# Antibody substitutions against a putative 6-pyruvoyl tetrahydrobiopterin synthase

Our target is a putative 6-pyruvoyl tetrahydrobiopterin synthase from a viral metagenome.

Target sequence: MIIGRVFHFDAAHHLPKHPGWCKNLHGHTWKVTVEVSGYINTETRMVMDLKDLKALVKGLLDVYDHQCLNDFMSMPTCEFLTLILHDGLQYLLPSGVKMHSIQVQEGEGGYAREEHC

Starting antibody Fv, with heavy (HC) and light (LC) chains each numbered sequentially: VH: DVQLQESGPSLVKPSQTLSLTCSVTGDFVIIPLLSWIRKFPGNRLEYMGYVLDGIGTGYNPSLKSRISITRDTSKNQYYLDLNSVTTEDTATYYCANLDRGYWGQGTLVTVSA VL: DIVLTQSPATLSVTPGNSVSLSCRASQSINDSLHWYQQKSHESPRLLIKYASTRASGIPSRFRGRGRGTRFRLSINSVETEDFGMYFCQQSYDKLYTFGGGTKLEIK

Modelled complex:
Amino acid sequence: MIIGRVFHFDAAHHLPKHPGWCKNLHGHTWKVTVEVSGYINTETRMVMDLKDLKALVKGLLDVYDHQCLNDFMSMPTCEFLTLILHDGLQYLLPSGVKMHSIQVQEGEGGYAREEHC
Amino acid sequence: DVQLQESGPSLVKPSQTLSLTCSVTGDFVIIPLLSWIRKFPGNRLEYMGYVLDGIGTGYNPSLKSRISITRDTSKNQYYLDLNSVTTEDTATYYCANLDRGYWGQGTLVTVSA
Amino acid sequence: DIVLTQSPATLSVTPGNSVSLSCRASQSINDSLHWYQQKSHESPRLLIKYASTRASGIPSRFRGRGRGTRFRLSINSVETEDFGMYFCQQSYDKLYTFGGGTKLEIK
């Protein structure tokens, strides 16, 4: 069974090795879509409580919210941010729950997605 | 490609602190979740703990009073400190990102008087 | 702690034959079991994740199966490069644990 939530945070970045405008500091509202999978618990009838998923993801995103991503990584692309959030959530999820997918979108523009098949 | 490399002393005396460095090179500048694992003589593997970049750490309860895992954001390096070592801490130490299958080559640390 | 028990401790095989390695968990871990290979003087290499999914670049002769408490790793037509140690590892909870290993050696 797959469950998911959508999140947003605001952060600036620049891509120092990029040949165009992205080398200059600029900001986005980042959209993060998280999906997790597991068996439905027979007592709770849930994979996990969506409030607990919200708390875990917010705990990670709050580190970057209203920050410059370059303070945390040298080349903060959509792809690299996706990998960082994936690995963090994968480890922090409760027993029996695993990452299914994560998607990170720059504003209304491009996105990166990590998915387990 | 990502490469992890452990470094530090190969011999440590009992009661001292074992200190190791994990250096990350390649396509990723930072490993977001970096774990330390050790392999004892006789091939038993033990998960020691992790650092999650920007968020925090978690430790094996059997080591919690003696272990510290940290990182230097400016050098793309991660550190393991294990206090008050005994001969039972003799092992090959690895840094790794387990979920992605990246492991260092390991460094043997012998604890001996 | 979740204890993983691997059997047999040592498995001798002639290249070209097929083998199966066992890992048993002390409690249900659903499919949260992973298999590693470690050759002498090398780091562990991830073979199978989540019981049955081959990691990138792993030959199809490696196959995993199982769920709950009983898991197996099969190697069809063992090649000379396959000899070494094999470990299972669980990620069902945050305190990852490993099995004691199975040594695969030439007969």
């Amino acid at each position: 069974m797959i469950i998911g939530r959508v999140f947003h945070f605001d952060a600036a970045h620049h891509l120092p090795k990029h040949p165009g405008w992205c080398k200059n500091l600029h900001g986005h509202t980042w959209k993060v879509t998280v999906e997790v999978s597991g068996y439905i618990n027979t007592e709770t009838r849930m994979v996990m409580d969506l409030k607990d998923l919200k708390a875990l993801v917010k705990g990670l995103l709050d580190v970057y919210d209203h920050q410059c991503l370059n303070d945390f990584m040298s080349m903060p692309t959509c792809e690299f941010l996706t990998l960082i959030l994936h690995d963090g959530l994968q480890y922090l999820l409760p027993s029996g729950v695993k990452m299914h997918s994560i998607q990170v979108q720059e504003g209304e523009g491009g996105y990166a997605r990590e998915e387990h098949c | 490609d990502v490469q992890l490399q452990e470094s530090g002393p190969s011999l440590v005396k009992p009661s001292q602190t074992l200190s190791l460095t994990c250096s990350v090179t390649g396509d990723f500048v930072i490993i977001p979740l970096l774990s330390w694992i050790r392999k004892f003589p006789g091939n038993r593997l033990e998960y020691m703990g992790y650092v999650l970049d920007g968020i925090g750490t978690g430790y094996n309860p059997s080591l919690k009073s003696r272990i510290s895992i940290t990182r230097d954001t400016s050098k793309n390096q991660y550190y393991l400190d294990l206090n008050s070592v005994t001969t039972e801490d003799t092992a090959t130490y690895y840094c790794a990102n387990l979920d992605r299958g990246y492991w260092g080559q390991g460094t043997l640390v012998t604890v001996s008087a | 702690d979740i204890v993983l028990t691997q059997s047999p401790a040592t498995l001798s095989v002639t290249p070209g034959n097929s083998v199966s390695l066992s890992c048993r968990a002390s409690q249900s871990i659903n499919d949260s079991l992973h298999w590693y290979q470690q050759k002498s003087h090398e780091s562990p290499r991830l073979l199978i994740k989540y019981a049955s999914t081959r990691a990138s670049g792993i030959p199809s002769r490696f196959r995993g199966r199982g769920r709950g408490t009983r898991f197996r790793l099969s190697i069809n037509s063992v090649e000379t490069e396959d000899f070494g140690m094999y470990f299972c590892q669980q990620s069902y909870d945050k305190l990852y644990t490993f099995g004691g290993g199975t040594k695969l050696e030439i007969k």

Every structure and effect we discuss comes from computational prediction of the binding interface, and none from measurement.

## Trial 1: HC Asp53Tyr and HC Asp99Leu

With HC Asp53Tyr and HC Asp99Leu, predicted binding is stronger than for the starting design, our first reference. In CDR-H2, Asp53 has no lasting contact, whereas tyrosine lies against target Phe72 and Ile84 and hydrogen-bonds to the backbone of Phe72 and Met73. In CDR-H3, Asp99 only grazes target Asp87 and Gln90, while leucine rests against both.

An aromatic ring suits that hydrophobic patch, and removing a negative charge near target Asp87 may help too. We cannot divide the credit, and both substitutions enter the reference.

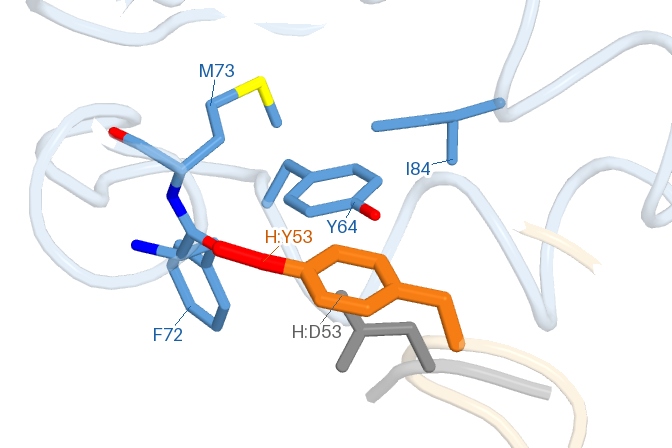
HC Asp53Tyr near target Tyr64, Phe72, Met73 and Ile84, with the old side chain gray, the new one orange and target residues blue. Here and below, any dashes link polar atoms that lie close in one sampled model; the text counts only contacts that most of the models share.

## Trial 2: LC Asp93Trp

LC Asp93Trp, in CDR-L3, is expected to give a weaker binder. Both side chains merely brush target Ser95, so the large ring adds no useful contact. Elsewhere, HC Tyr47 loses a hydrogen bond to target Tyr91, perhaps through a small shift in the fit. We keep the aspartate.

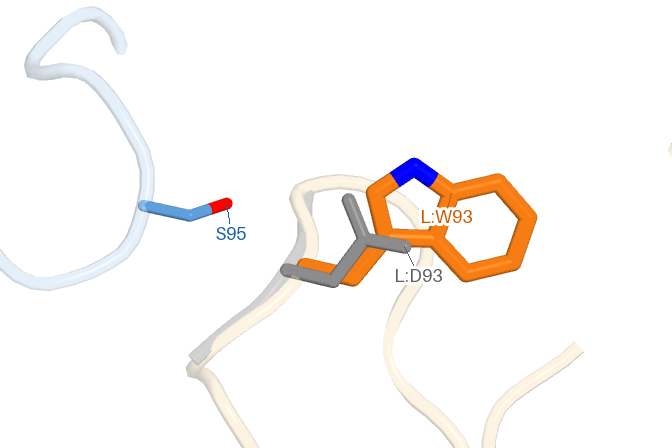
LC Asp93Trp beside target Ser95.

## Trial 3: HC Phe28Ser and HC Pro32Asn

HC Phe28Ser and HC Pro32Asn, both in CDR-H1, leave predicted binding about the same. Position 28 hardly reaches target Phe80 either way. Asn32 keeps proline's contact with target Ile84 but drops Asp87, while LC Tyr50 gains target Cys117. Neither original side chain looks indispensable here, but the reference stays.

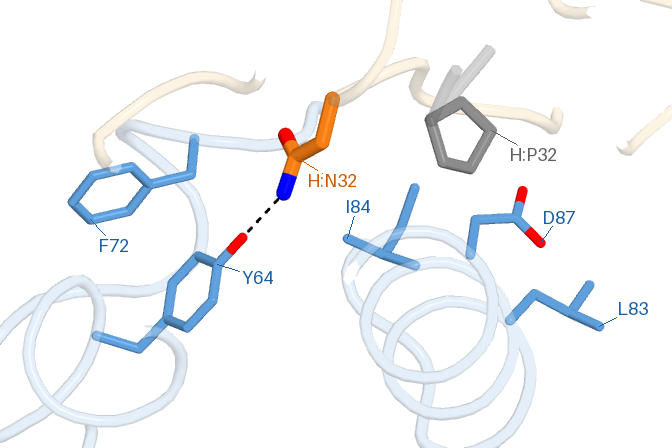
HC Pro32Asn with target Leu83, Ile84 and Asp87.

## Trial 4: LC Tyr50Leu

After LC Tyr50Leu, in CDR-L2, the antibody is predicted to bind about as tightly as before. Leucine still leans on target Lys98 but cannot make tyrosine's hydrogen bond to Gln90. That bond seems to contribute little, and the reference is unchanged.

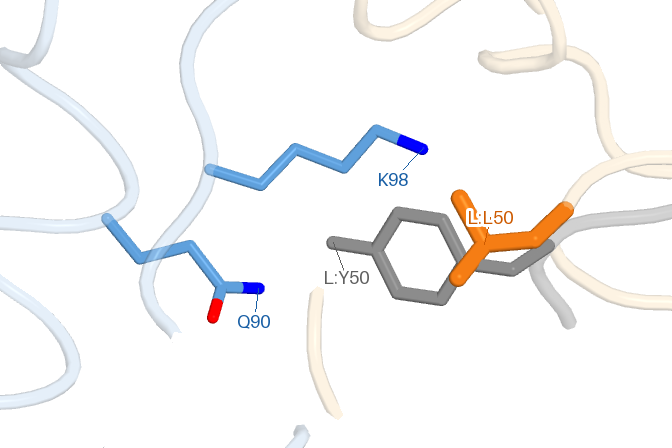
LC Tyr50Leu next to target Gln90 and Lys98.

## Trial 5: HC Arg100Ile and LC Tyr50Leu

Combine HC Arg100Ile with LC Tyr50Leu, and predicted binding is far weaker. The antibody can no longer be placed reliably on the target. In the reference, this CDR-H3 arginine forms salt bridges with target Asp87 and Glu114 and a hydrogen bond to His86, none of which an isoleucine side chain can make. Because LC Tyr50Leu alone is tolerated, losing arginine is the likely cause. We keep neither.

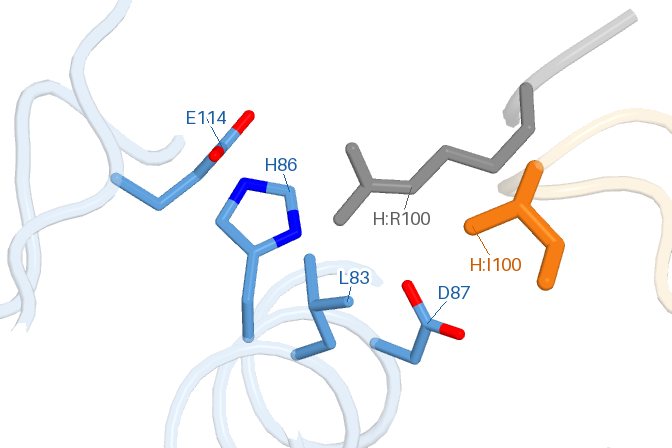
HC Arg100Ile among target Leu83, His86, Asp87 and Glu114.

## Trial 6: HC Pro32Ala and HC Arg100Pro

The variant with HC Pro32Ala and HC Arg100Pro is expected to be a far weaker binder. Its placement is uncertain, so we cannot read new contacts. Alanine offers less surface for target Ile84 and Asp87, while proline removes the arginine's charge and constrains the loop. The result again suggests that HC Arg100 matters, without isolating it, and the reference stands.

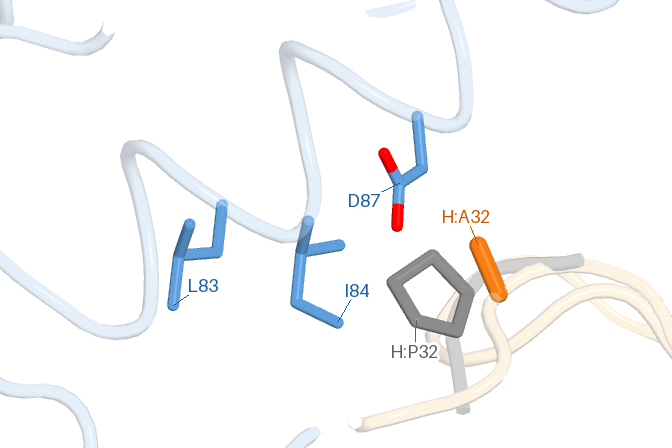
HC Pro32Ala near target Leu83, Ile84 and Asp87.

## Trial 7: HC Phe28Trp and LC Tyr96Phe

HC Phe28Trp with LC Tyr96Phe makes little difference to predicted binding. Tryptophan turns a glancing contact with target Phe80 into a fuller one. In CDR-L3, phenylalanine rests against target Tyr91 just as tyrosine does, suggesting that the hydroxyl is dispensable. The added contact brings no net benefit, and neither substitution goes forward.

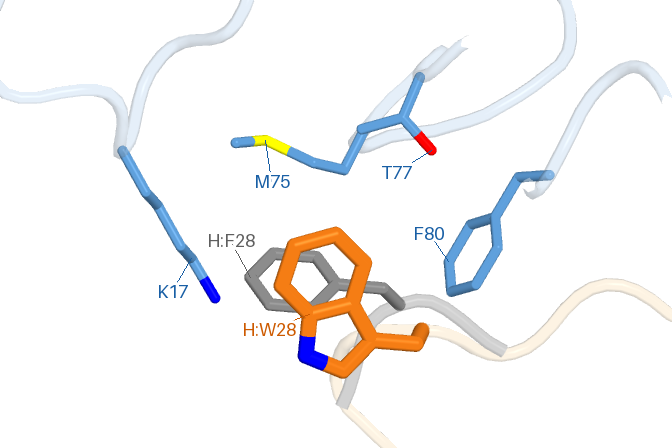
HC Phe28Trp with target Met75, Thr77 and Phe80.

## Trial 8: HC Val29Ala and HC Leu99Gly

With HC Val29Ala and HC Leu99Gly, predicted binding holds roughly steady. Position 29 gives up a faint contact with target Phe80, and position 99 leaves Asp87 and Gln90. Other contacts shuffle: HC Pro32, Leu33 and Tyr53 gain some, while HC Tyr47 and Leu52 lose some. Either those gains compensate or the leucine at 99 contributes little. The reference remains.

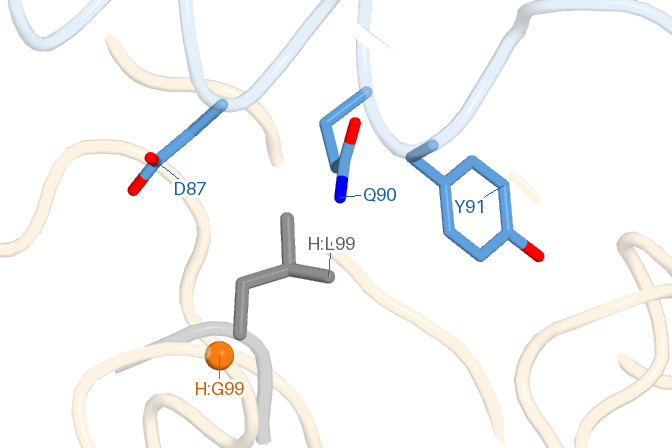
HC Leu99Gly beside target Asp87, Gln90 and Tyr91.

## Trial 9: HC Pro32Lys and LC Tyr96Phe

A design carrying HC Pro32Lys and LC Tyr96Phe is predicted to bind more weakly. No dependable binding arrangement emerges. Since the phenylalanine is tolerated in trial 7, suspicion falls on lysine. Asparagine fits at HC 32, but a long, charged side chain may sit poorly against target Ile84, even with Asp87 nearby. Both are set aside.

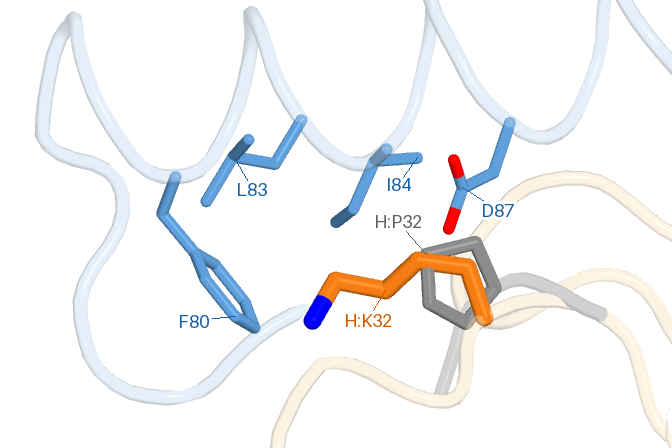
HC Pro32Lys near target Phe80, Leu83, Ile84 and Asp87.

## Trial 10: HC Leu33Ser

HC Leu33Ser, in CDR-H1, makes predicted binding far stronger. Leucine simply rests against target Tyr91. Serine keeps that contact, settles against target Asp87 and hydrogen-bonds to it, with a backbone hydrogen bond as well. Nearby, HC Ser35 gains a hydrogen bond to target Tyr91, and HC Pro32 reaches Leu83.

Some contacts go, including hydrogen bonds from HC Tyr47 to target Tyr91 and LC Tyr92 to target Ser95. Still, a small polar side chain apparently lets the loop sit closer to the target helix and engage its aspartate. This becomes the reference.

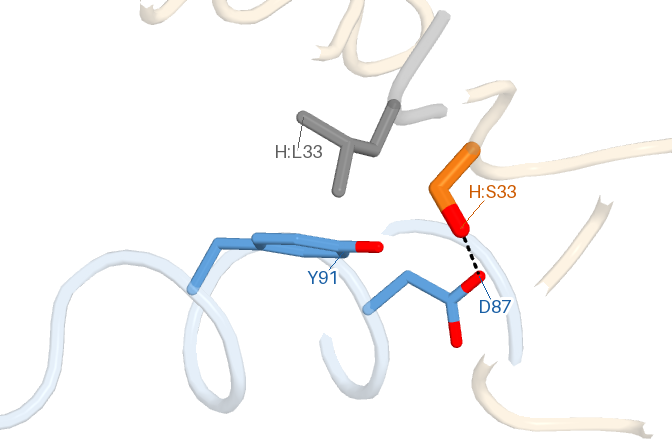
HC Leu33Ser with target Asp87 and Tyr91.

## Trial 11: HC Tyr53Leu and LC Tyr92Arg

Predicted binding is far weaker with HC Tyr53Leu and LC Tyr92Arg. Leucine keeps target Ile84 but loses Met73. In CDR-L3, arginine stays against target Ser95 and gains a backbone hydrogen bond there, but gives up tyrosine's packing and backbone bond with Gly96. HC Ser33 also loses its hold on target Asp87. The rings may help position the whole antibody, though we cannot say which matters more. We keep both tyrosines.

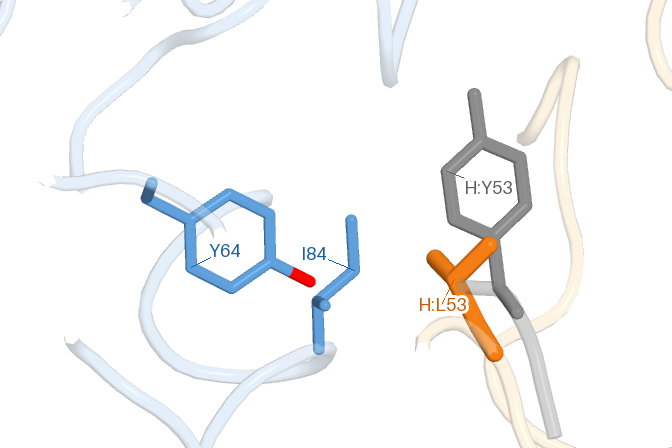
HC Tyr53Leu near target Tyr64 and Ile84, with the old binder laid onto the new pose.

## Trial 12: HC Ile30Glu and HC Ser33Tyr

HC Ile30Glu plus HC Ser33Tyr is expected to yield a far weaker binder. In CDR-H1, position 30 trades target Phe80 for Met73 and Ser74, hydrogen-bonding to the latter. Tyrosine at 33 contacts only target Tyr91, much as leucine does. The bonds from 33 to target Asp87 vanish, as does the one from HC Ser35 to target Tyr91. Bulk at 33 plausibly holds the loop away, although glutamate may contribute. The reference is unchanged.

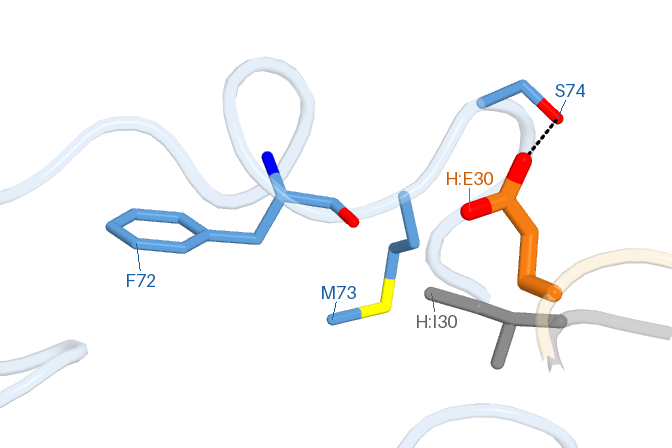
HC Ile30Glu near target Phe72, Met73 and Ser74, with the old binder laid onto the new pose.

## Trial 13: LC Ser91Asp

With LC Ser91Asp, in CDR-L3, the antibody is predicted to bind more weakly. Serine has no persistent target contact, and aspartate only skims target Gln90, while LC Asp93 loses a hydrogen bond to target Ser95. A charge with no evident partner may unsettle the loop, so serine stays.

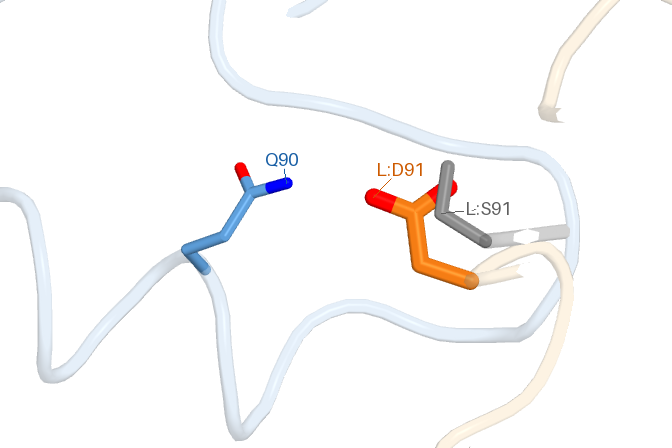
LC Ser91Asp beside target Gln90.

## Trial 14: HC Ser33Gly and LC Tyr96Arg

HC Ser33Gly and LC Tyr96Arg together leave predicted binding far weaker. Glycine makes a backbone hydrogen bond to target Tyr91 but loses all of serine's contacts with Asp87. Arginine abandons target Tyr91 and scarcely reaches Gln90. HC Tyr53 also slips from target Met73 and Ile84 toward Phe72. Small size alone may not suffice at HC 33, but the lost ring could equally be responsible. Neither is kept.

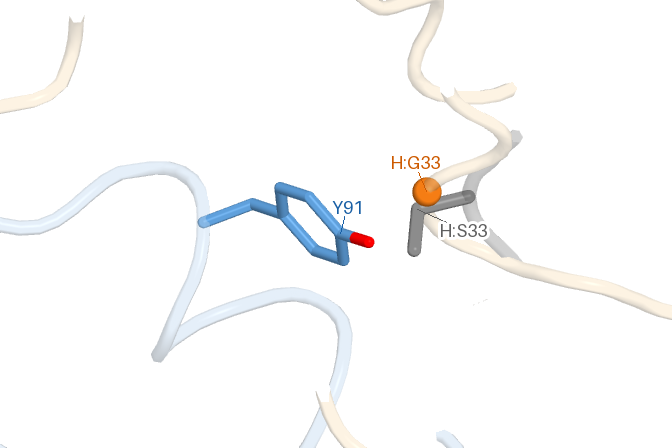
HC Ser33Gly by target Tyr91, with the old binder laid onto the new pose.

## Trial 15: LC Asn30Gly and LC Tyr96Pro

LC Asn30Gly with LC Tyr96Pro is expected to be a weaker binder. In CDR-L1, glycine retains only a trace of asparagine's contact with target Tyr39. Proline at 96 loses target Tyr91 and finds nothing in its place. Either loss of packing could explain the result, and the reference stays.

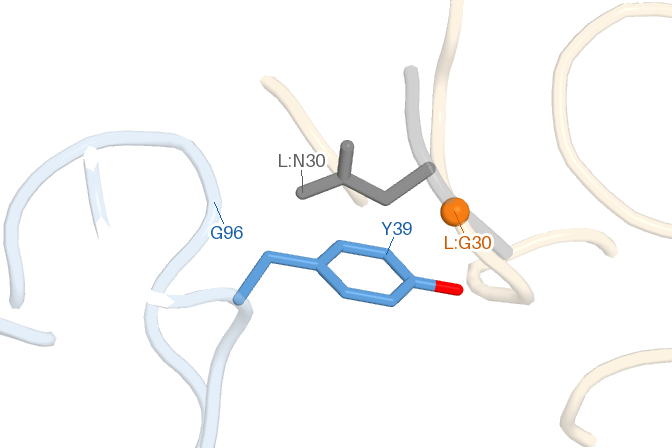
LC Asn30Gly near target Tyr39 and Gly96.

## Trial 16: HC Ile30Ser and HC Ile55Gly

With HC Ile30Ser and HC Ile55Gly, the antibody is predicted to bind more tightly. Serine still contacts target Phe80, while glycine, in CDR-H2, gives up isoleucine's contact with target Leu60. The gains are elsewhere: HC Asn97 hydrogen-bonds to target Asp87, and LC Lys94 lies against target Leu93 and bonds to the backbone of Val97.

The local contacts do not explain this outcome, though trimming bulk may let the antibody seat better. Both substitutions enter the reference.

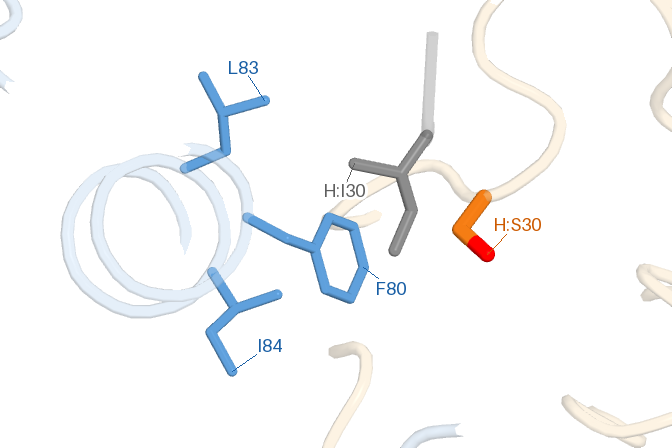
HC Ile30Ser with target Phe80, Leu83 and Ile84.

## Trial 17: HC Ser33Leu and HC Tyr53Asp

Restoring two starting residues through HC Ser33Leu and HC Tyr53Asp makes predicted binding far weaker. Leucine exchanges the hydrogen bond to target Asp87 for packing against Tyr91, and HC Ser35 loses its bond to that tyrosine. Aspartate leaves target Met73, Phe80 and Ile84, only grazing Tyr64 and Phe72. This fits the earlier picture of a polar site for HC 33 and a hydrophobic one for HC 53. We keep the reference.

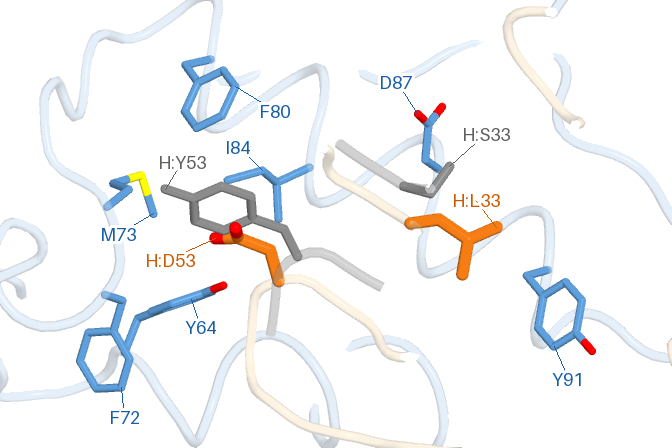
HC Tyr53Asp and HC Ser33Leu with target Met73, Phe80, Ile84, Asp87 and Tyr91.

## What this target asks of a binder

The best design comes from trial 16 and carries Ile30Ser, Leu33Ser, Asp53Tyr, Ile55Gly and Asp99Leu, all in the HC. It is predicted to bind far more tightly than the start, with a confidently modelled interface.

Final sequence: VH: DVQLQESGPSLVKPSQTLSLTCSVTGDFVSIPSLSWIRKFPGNRLEYMGYVLYGGGTGYNPSLKSRISITRDTSKNQYYLDLNSVTTEDTATYYCANLLRGYWGQGTLVTVSA VL: DIVLTQSPATLSVTPGNSVSLSCRASQSINDSLHWYQQKSHESPRLLIKYASTRASGIPSRFRGRGRGTRFRLSINSVETEDFGMYFCQQSYDKLYTFGGGTKLEIK

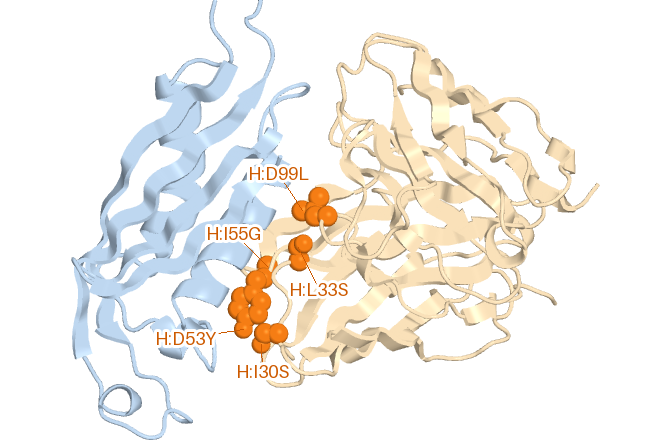
The final complex, with the target pale blue, the binder pale orange and side chains that differ from the start as orange spheres.

The predictions favor an interface centered on the target helix bearing Asp87 and Tyr91. Target Asp87 wants polar partners: a small hydroxyl at HC 33, the clearest single gain, along with HC Asn97 and a positively charged HC Arg100 that also reaches target Glu114. Target Tyr91 takes a hydrogen bond from HC Ser35 and aromatic packing from HC Tyr50 and LC 96, where tyrosine or phenylalanine serves.

Around this center, the predictions favor tyrosine at HC 53, against target Met73, Phe80 and Ile84, and at LC 92, against target Ser95 and Gly96. Small residues at HC 30 and 55 are favored as a pair, while HC 28, HC 99 and LC 50 appear more forgiving.

They argue against bulk at HC 33, aspartate at LC 91 and tryptophan at LC 93. With less certainty, because these changes come in pairs, they also discourage lysine at HC 32, replacing HC Arg100, and removing the rings at HC 53, LC 92 or LC 96.